Nanobody substitutions against transcription-repair-coupling factor

The target, transcription-repair-coupling factor from Gammaproteobacteria (possibly a single domain of it): MYKRIASVADNEELDELKVELIDRFGLLPDAAKHLLAVSQMKLRGRALKVKKVEAHDKGGYIEFYPDADINPAFLVNLLQAQPTKFAMEGPTKFKFMEALTDRRQRLSYLNNMLDEFEANRLPNS

The starting nanobody, numbered sequentially along the chain: QVQLVESGGGLVQAGGSLRLSCAASGATSSLLSMTWFRQAPGKEREFVAAVYLPVGLTTYLPSVKGRFTISRDNAKNTVYLQMSSLKPEDTAVYYCGGHAGSRGLFFAYADYWGQGTQVTVSS

The two are predicted to dock like this:
């Protein structure tokens, strides 16, 4: 079960797996729910051309592929408005500095950041 | 079209300094960023430093941060790369790139390229 959740390749496979697991087990264990949420976040990231995400207790980064279509004005405004919270490292790493002391907080923070990036995609991506 | 011309390369001893220039001409108002890349023999082209032109935001390759400084002179449409504390591993052809397109990350993508300038750092 958990290995299949972690190995999901696309949104269709994830949706099918969620239906199958609910049909077979009814209520999902908390660990399975968490892994499904992590898998969904990873799939959202791939749609945004995110290559890698790391988060730890003091922050982390989102690394993009070079062809990610995020509005440059949005990124620059974010970096300039909150220079103690955000920075660029090299051409593709978007760093964030935030106290993220537990796993649930890290996941919530990352999903909120993905919401912002999704809302600020270039229209011809 | 935008033309980019690099200059300022040369031979320098380890620990020394050089300043590279990239002069842009043509439709330069379309540029969002100017970026320095480098390529050593047998290696892939590597990002070095970039500036987002509307506001002057900069970013660097971690291994050069603190040693290299990118700057610009908007009046001359010129971007500079001040290199200090040079190491033999900095030896490469340095290319200037310009990004004006509507796609890709503005620091990591270049629509226009210069001819390159050789930097050689001897030990």
């Amino acid at each position: 079960m958990y290995k299949r959740i972690a190995s999901v390749a696309d949104n269709e496979e994830l949706d099918e797996l969620k239906v199958e697991l609910i049909d077979r087990f009814g209520l999902l264990p908390d660990a399975a729910k968490h892994l499904l949420a992590v898998s969904q976040m990873k799939l959202r990231g791939r749609a945004l051309k995110v290559k890698k995400v790391e988060a730890h207790d003091k922050g982390g980064y989102i690394e993009f592929y070079p062809d990610a279509d995020i509005n440059p004005a949005f990124l620059v405004n974010l970096l300039q408005a909150q220079p103690t919270k955000f920075a660029m490292e090299g051409p593709t790493k978007f760093k964030f500095m935030e106290a993220l002391t537990d796993r649930r907080q890290r996941l919530s923070y990352l999903n909120n950041m993905l919401d912002e990036f999704e809302a600020n995609r270039l229209p011809n991506s | 079209q935008v033309q980019l011309v690099e200059s300022g390369g040369g031979l320098v001893q380890a620990g020394g300094s050089l300043r590279l220039s990239c002069a842009a001409s043509g439709a330069t108002s379309s540029l969002l960023s100017m970026t320095w890349f480098r390529q050593a023999p047998g290696k892939e082209r590597e990002f070095v430093a970039a500036v987002y032109l509307p506001v002057g935001l900069t970013t660097y390759l971690p291994s050069v941060k603190g040693r290299f400084t990118i700057s610009r002179d908007n009046a001359k449409n010129t971007v500079y790369l001040q290199m200090s504390s040079l190491k033999p591993e900095d030896t490469a052809v340095y290319y200037c790139g310009g990004h004006a397109g509507s796609r890709g990350l503005f620091f990591a993508y270049a629509d226009y390229w210069g001819q390159g300038t050789q930097v050689t750092v001897s030990s």

All structures and outcomes here are computational predictions about the binding interface, not measurements.

1. The first mutant was R103→G in the binder's CDR3, where the arginine only grazed the target's D67 and D69. Predicted binding strength seemed level with the running best, which was still the starting design. Glycine made no lasting contact, and the substitution was not kept. An arginine near acidic residues can look important, but in this pose it was probably too loosely engaged to contribute much.

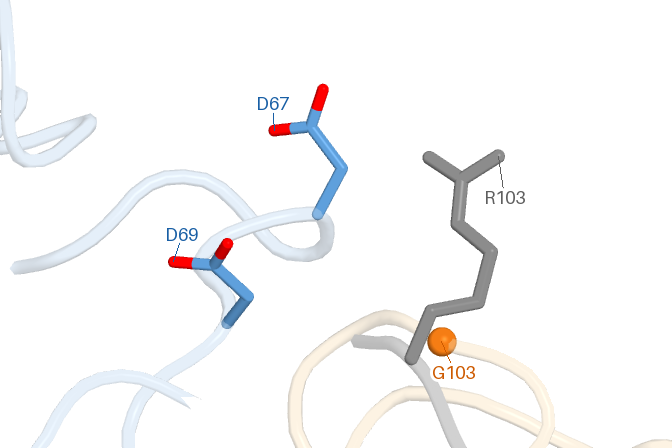
R103→G beside the target's D67 and D69, with the old side chain in gray, the new one in orange and target residues in blue. Dashes in these pictures mark polar contacts in a single prediction; the discussion ignores those that don't recur across predictions.

2. This mutant combined Y52→N in CDR2 with L105→A in CDR3. The tyrosine had rested on the target's V76. The leucine had packed against the target's F64, A68 and T92, with its backbone hydrogen-bonded to those of P66 and A68. The computed binding verdict for the pair: worsened. The mutant could not be placed reliably on the target. Both substitutions removed nonpolar surface, a plausible cause, but their shares could not be separated.

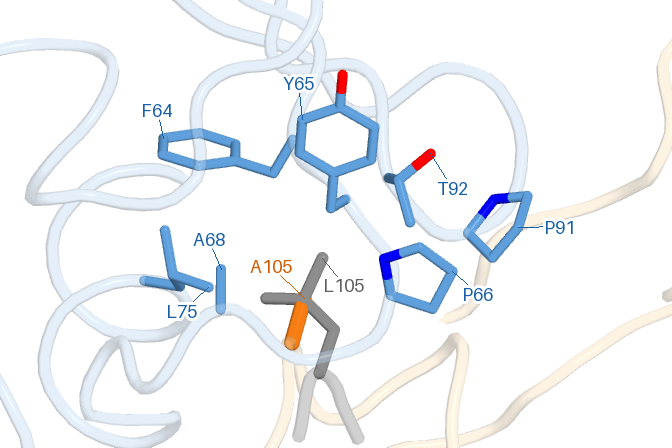
L105→A with the target's F64, Y65, P66, A68, L75, P91 and T92.

3. L57→E changed a CDR2 leucine that lay against V76 and L79 on a target helix. Relative to the running best, it made the predicted interaction weaker. No dependable pose emerged. Covering those hydrophobic side chains with a carboxylate would likely mean stripping water from a charge without giving it a partner.

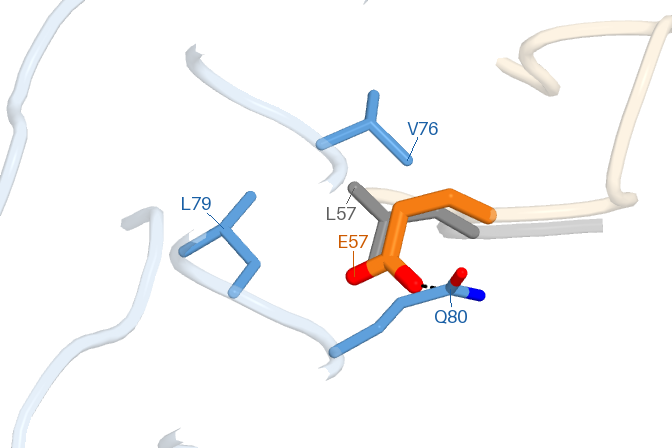
L57→E with the target's V76, L79 and Q80.

4. Y52→D and V55→P came together in CDR2, where the tyrosine touched the target's V76 and the valine its Q80. Modelled binding strength was far lower than for the running best, and the binding geometry was uncertain. Aspartate replaced a broad ring with a short, charged group, while proline restricted the backbone and removed its amide hydrogen. Either could have been responsible.

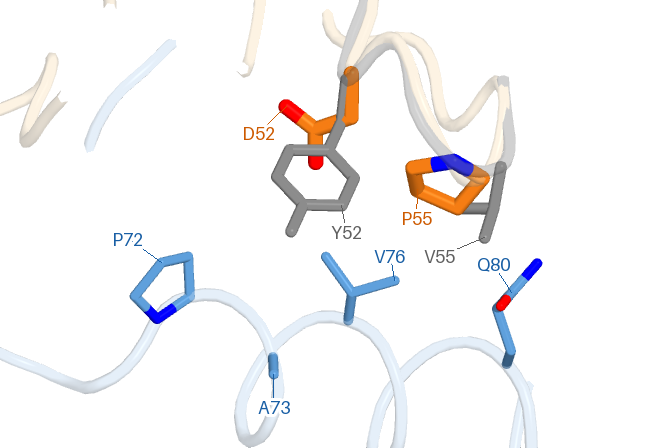
Y52→D and V55→P, overlaid on the earlier design's pose, with the target's P72, A73, V76 and Q80.

5. L57→I gave a different shape to the binder residue covering the target's V76 and L79. The predicted binding verdict: steady. Isoleucine retained those contacts and also reached the target's Q80, but leucine stayed in the running best. A hydrophobic side chain of the same size apparently did the same job, and the extra contact brought no evident benefit.

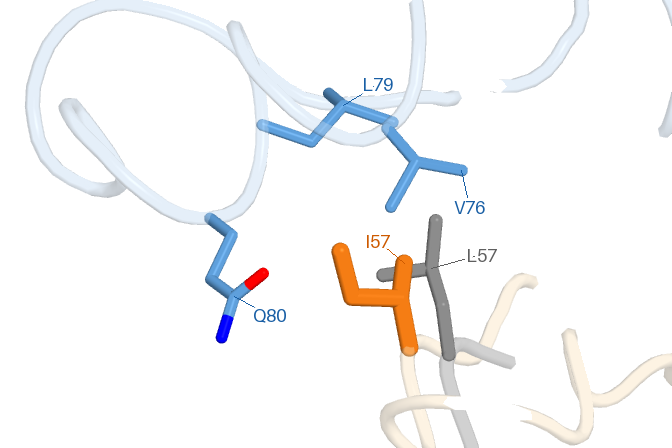
L57→I with the target's V76, L79 and Q80.

6. T59→Y replaced a CDR2 threonine that sat against the target's G90 and hydrogen-bonded to its backbone. Relative to the running best, the interaction was predicted to be weaker. The mutant had no well-defined placement. Tyrosine also has a hydroxyl, but carries it at the far end of a ring, so it probably could neither reproduce the short-range bond nor fit easily against that target loop.

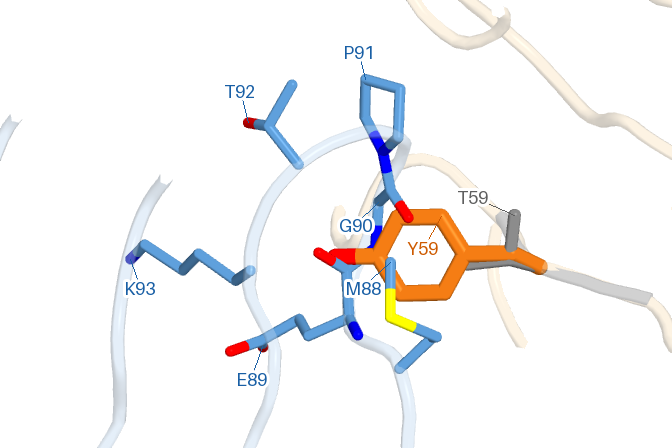
T59→Y, overlaid on the earlier design's pose, with the target's M88, E89, G90, P91, T92 and K93.

7. V55→I and L57→F enlarged two CDR2 residues, the first touching the target's Q80 and the second its V76 and L79. Computed binding strength seemed level with the running best, and the pair was not carried forward. I55 contacted the target's V76 as well as Q80, F57 covered the same residues as leucine, and the binder's T59 stopped packing against the target's G90. The helix evidently tolerated more bulk, though the separate effects were unclear.

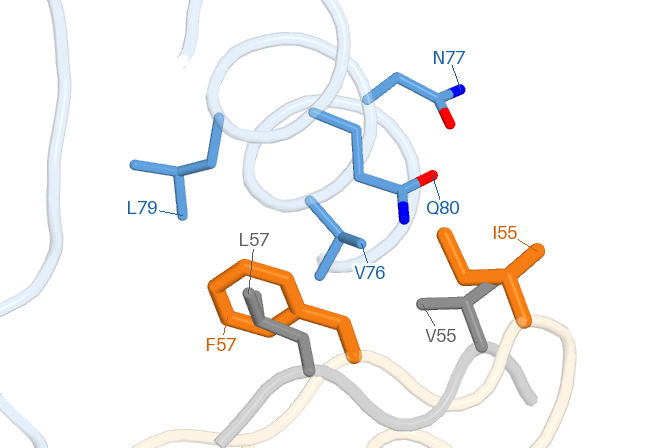
V55→I and L57→F with the target's V76, N77, L79 and Q80.

8. A108→D altered a CDR3 alanine whose methyl group rested on the target's P66. The modelled binding verdict: much worsened. No trustworthy pose was found. Aspartate is both larger than alanine and charged, so crowding against the proline, the cost of burying a charge, or both could explain the loss.

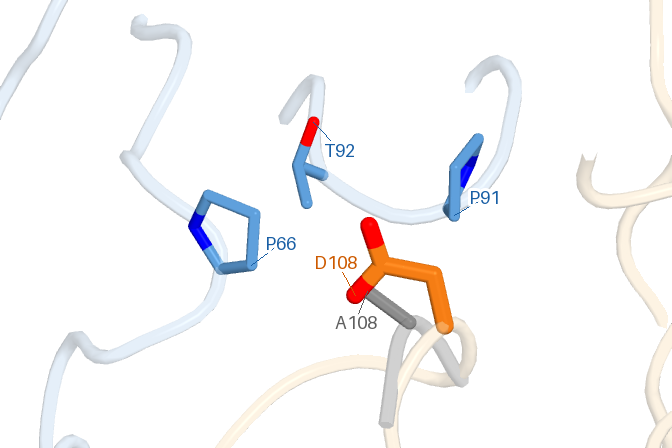
A108→D with the target's P66, P91 and T92.

9. V55→N put a polar amide in place of the binder's valine next to the target's Q80. Relative to the running best, it made the predicted interaction neither stronger nor weaker. Asparagine still packed against Q80, with no hydrogen bond appearing, and valine was retained. This position did not seem to need a hydrophobic side chain, which makes sense beside a polar glutamine.

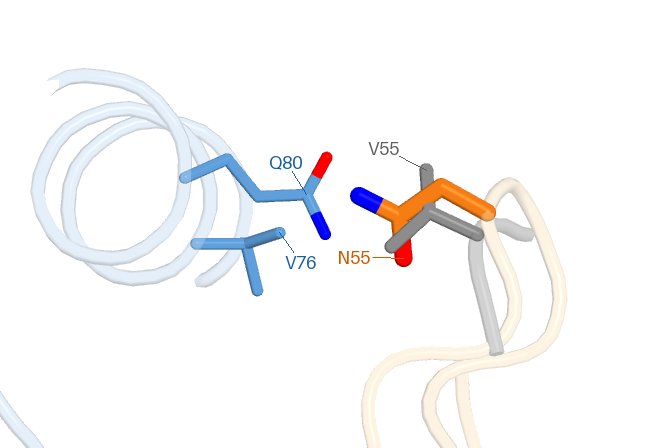
V55→N with the target's V76 and Q80.

10. A108→L returned to the binder's alanine on the target's P66, this time with a large nonpolar side chain. Predicted binding strength was far lower than for the running best, and the model could not settle on a pose. Since both leucine and aspartate fared badly, lack of room was the simplest shared explanation. A small residue at an interface does not always mark a cavity waiting to be filled.

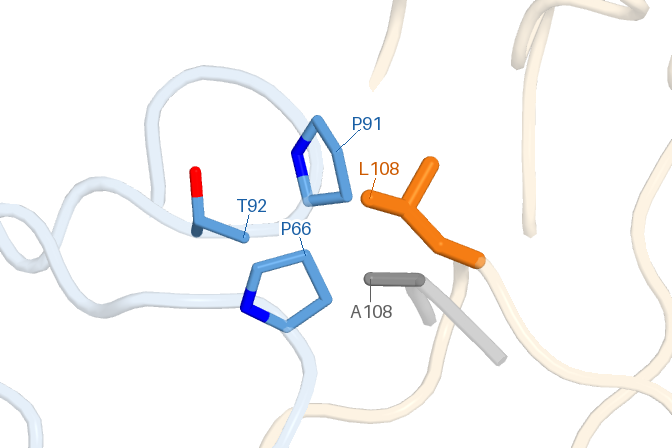
A108→L with the target's P66, P91 and T92.

11. L57→F was tried alone, replacing the binder's leucine on the target's V76 and L79. The computed binding verdict: improved, and this became the running best. The ring kept those contacts and extended to the target's Q80 and M88. Elsewhere, the binder's R103 formed a salt bridge with the target's D69, while its T59 lost packing against G90. Broader hydrophobic coverage probably helped. F57 had not reached M88 in mutant 7, suggesting that the neighboring I55 affected how the ring sat.

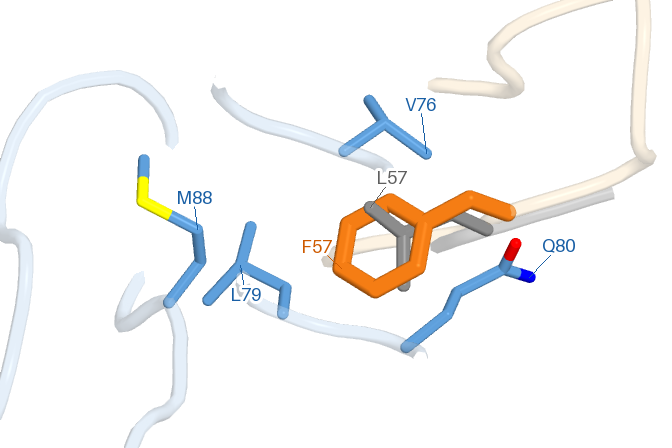
L57→F with the target's V76, L79, Q80 and M88.

12. F57→N exchanged the binder's new ring, which spanned the target's V76, L79, Q80 and M88, for a small amide. Relative to the running best, it made the modelled interaction much weaker, and left the pose unresolved. Together with the glutamate result, this suggested that position 57 needed nonpolar bulk, and that even an uncharged polar group was a poor match.

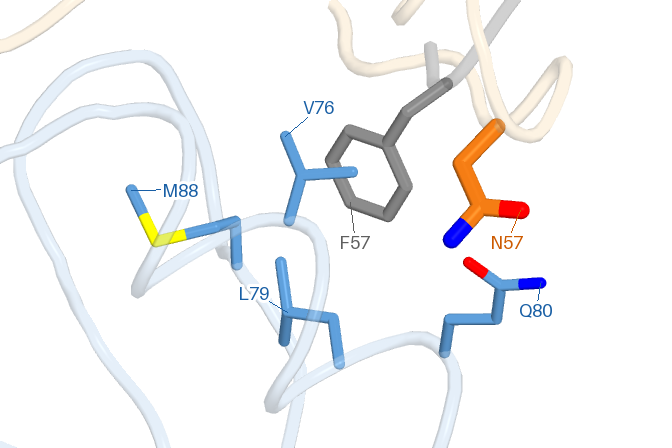
F57→N with the target's V76, L79, Q80 and M88.

13. Y109→R changed a CDR3 tyrosine that only brushed the target's P66. Predicted binding strength was higher than for the running best, so the arginine was carried forward alongside F57. R109 made just glancing contact with the target's P66 and D67, while the binder's R103 gained a hydrogen bond to the backbone of the target's P123. The direct contacts did not explain the gain. Attraction to the acidic D67 and D69, or a small shift in CDR3, might have contributed.

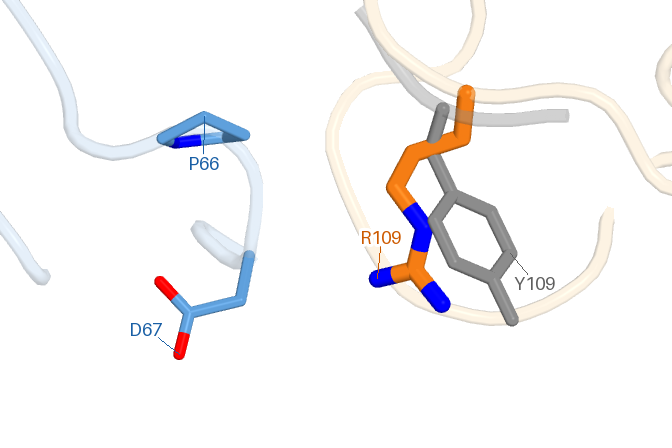
Y109→R with the target's P66 and D67.

14. Y52→T shortened a CDR2 residue that by now lay against the target's P72 and V76. The predicted binding verdict: much worsened. Threonine still touched V76 but no longer reached P72, and the binder's F57 also lost its contact with V76. The tyrosine therefore seemed both to cover the helix and to support the neighboring ring. Its loss may also have contributed to the results of mutants 2 and 4.

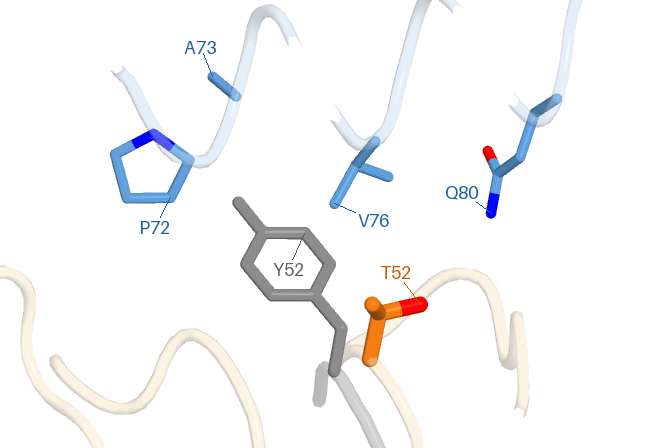
Y52→T with the target's P72, A73, V76 and Q80.

15. V55→T in CDR2 was paired with L105→F in CDR3. The valine was now only skimming the target's V76 and Q80. The leucine packed against the target's F64, P66 and T92, with backbone hydrogen bonds to P66 and A68. Relative to the running best, the pair made the computed interaction stronger, and both were kept. T55 hydrogen-bonded to the target's Q80. F105 preserved the leucine's contacts and added the target's L75, M88 and P91, apparently filling a largely hydrophobic pocket more completely. Both changes made chemical sense, but neither was tested alone.

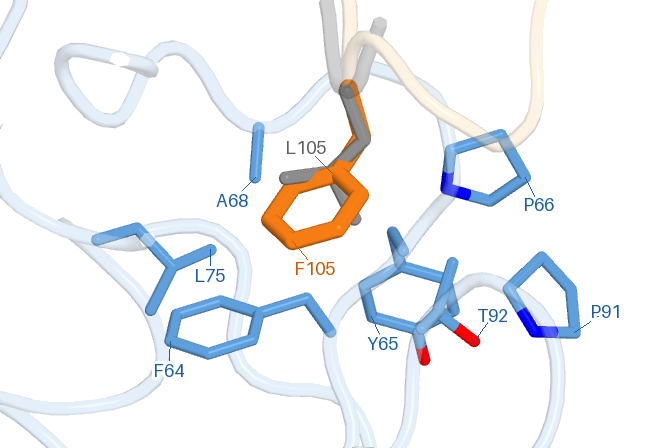
L105→F with the target's F64, Y65, P66, A68, L75, P91 and T92.

16. T59→S and F105→V trimmed two binder side chains. The threonine hydrogen-bonded to the backbone of the target's G90, and the phenylalanine occupied the pocket lined by the target's F64, P66, L75, M88, P91 and T92. Modelled binding strength was far lower than for the running best. Serine kept the G90 bond, whereas V105 packed only against F64 and T92 and held its backbone bond to P66 but not A68. The binder's G104 bonded to the target's A68 instead of D69, its R103 stopped packing on D69, and its F106 lost the target's L75. This pointed to an underfilled pocket and a shifted CDR3, although a contribution from serine could not be excluded.

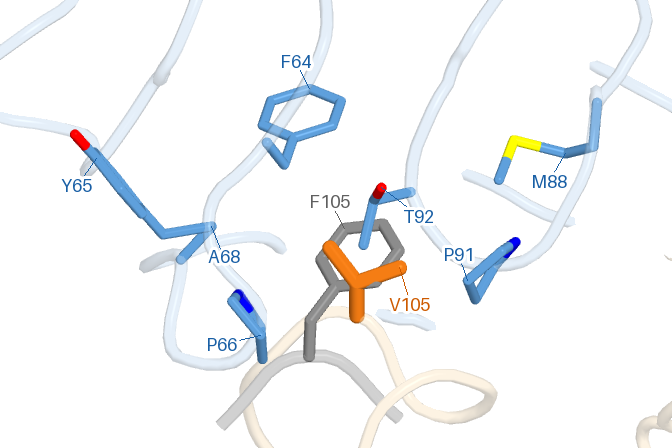
F105→V with the target's F64, Y65, P66, A68, M88, P91 and T92.

The overall best was mutant 15, carrying V55→T, L57→F, L105→F and Y109→R. It was predicted to bind far better than the starting design, with moderate confidence in the modelled interface.

Its sequence: QVQLVESGGGLVQAGGSLRLSCAASGATSSLLSMTWFRQAPGKEREFVAAVYLPTGFTTYLPSVKGRFTISRDNAKNTVYLQMSSLKPEDTAVYYCGGHAGSRGFFFARADYWGQGTQVTVSS

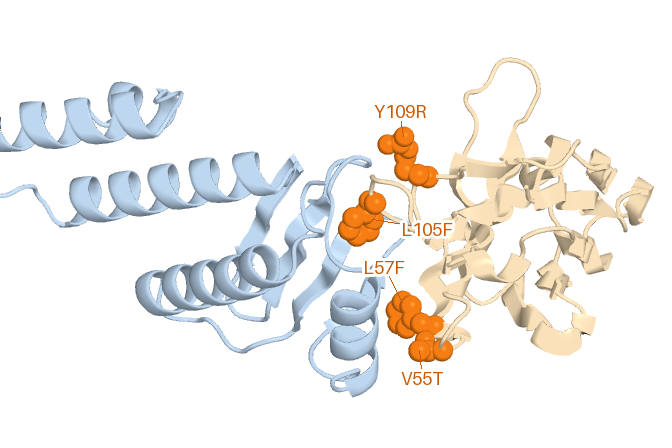
The final complex, with the target in pale blue, the binder in pale orange and the side chains that differ from the start as orange spheres.

The predictions favored aromatic coverage of the target's hydrophobic surface. On the binder, that meant tyrosine at 52 over the target's P72 and V76, and phenylalanine at 57 across its V76, L79, Q80 and M88. Phenylalanine at 105 in the pocket beside the target's F64 was also favored, though only as part of a pair. The binder's F106 on the target helix, and its F47 and F107 on the target's P91, added further packing but were never varied.

Around that core, the models favored short side chains and close backbone pairing. The binder's position 59 suited a small hydroxyl residue bonding to the target's G90, and 108 suited alanine against the target's P66. Backbone hydrogen bonds from the binder's Y60, G104 and F105 tied it to the target's loops. Position 55 was permissive, with threonine offering a hydrogen bond to the target's Q80. Arginine at 109 was favored for unclear reasons, and R103, dispensable at the start, ended up paired with the target's D69.

The substitutions to avoid, on these predictions, were small polar residues at 52, polar or charged ones at 57, a bulky ring at 59, larger side chains at 108, and probably smaller ones at 105.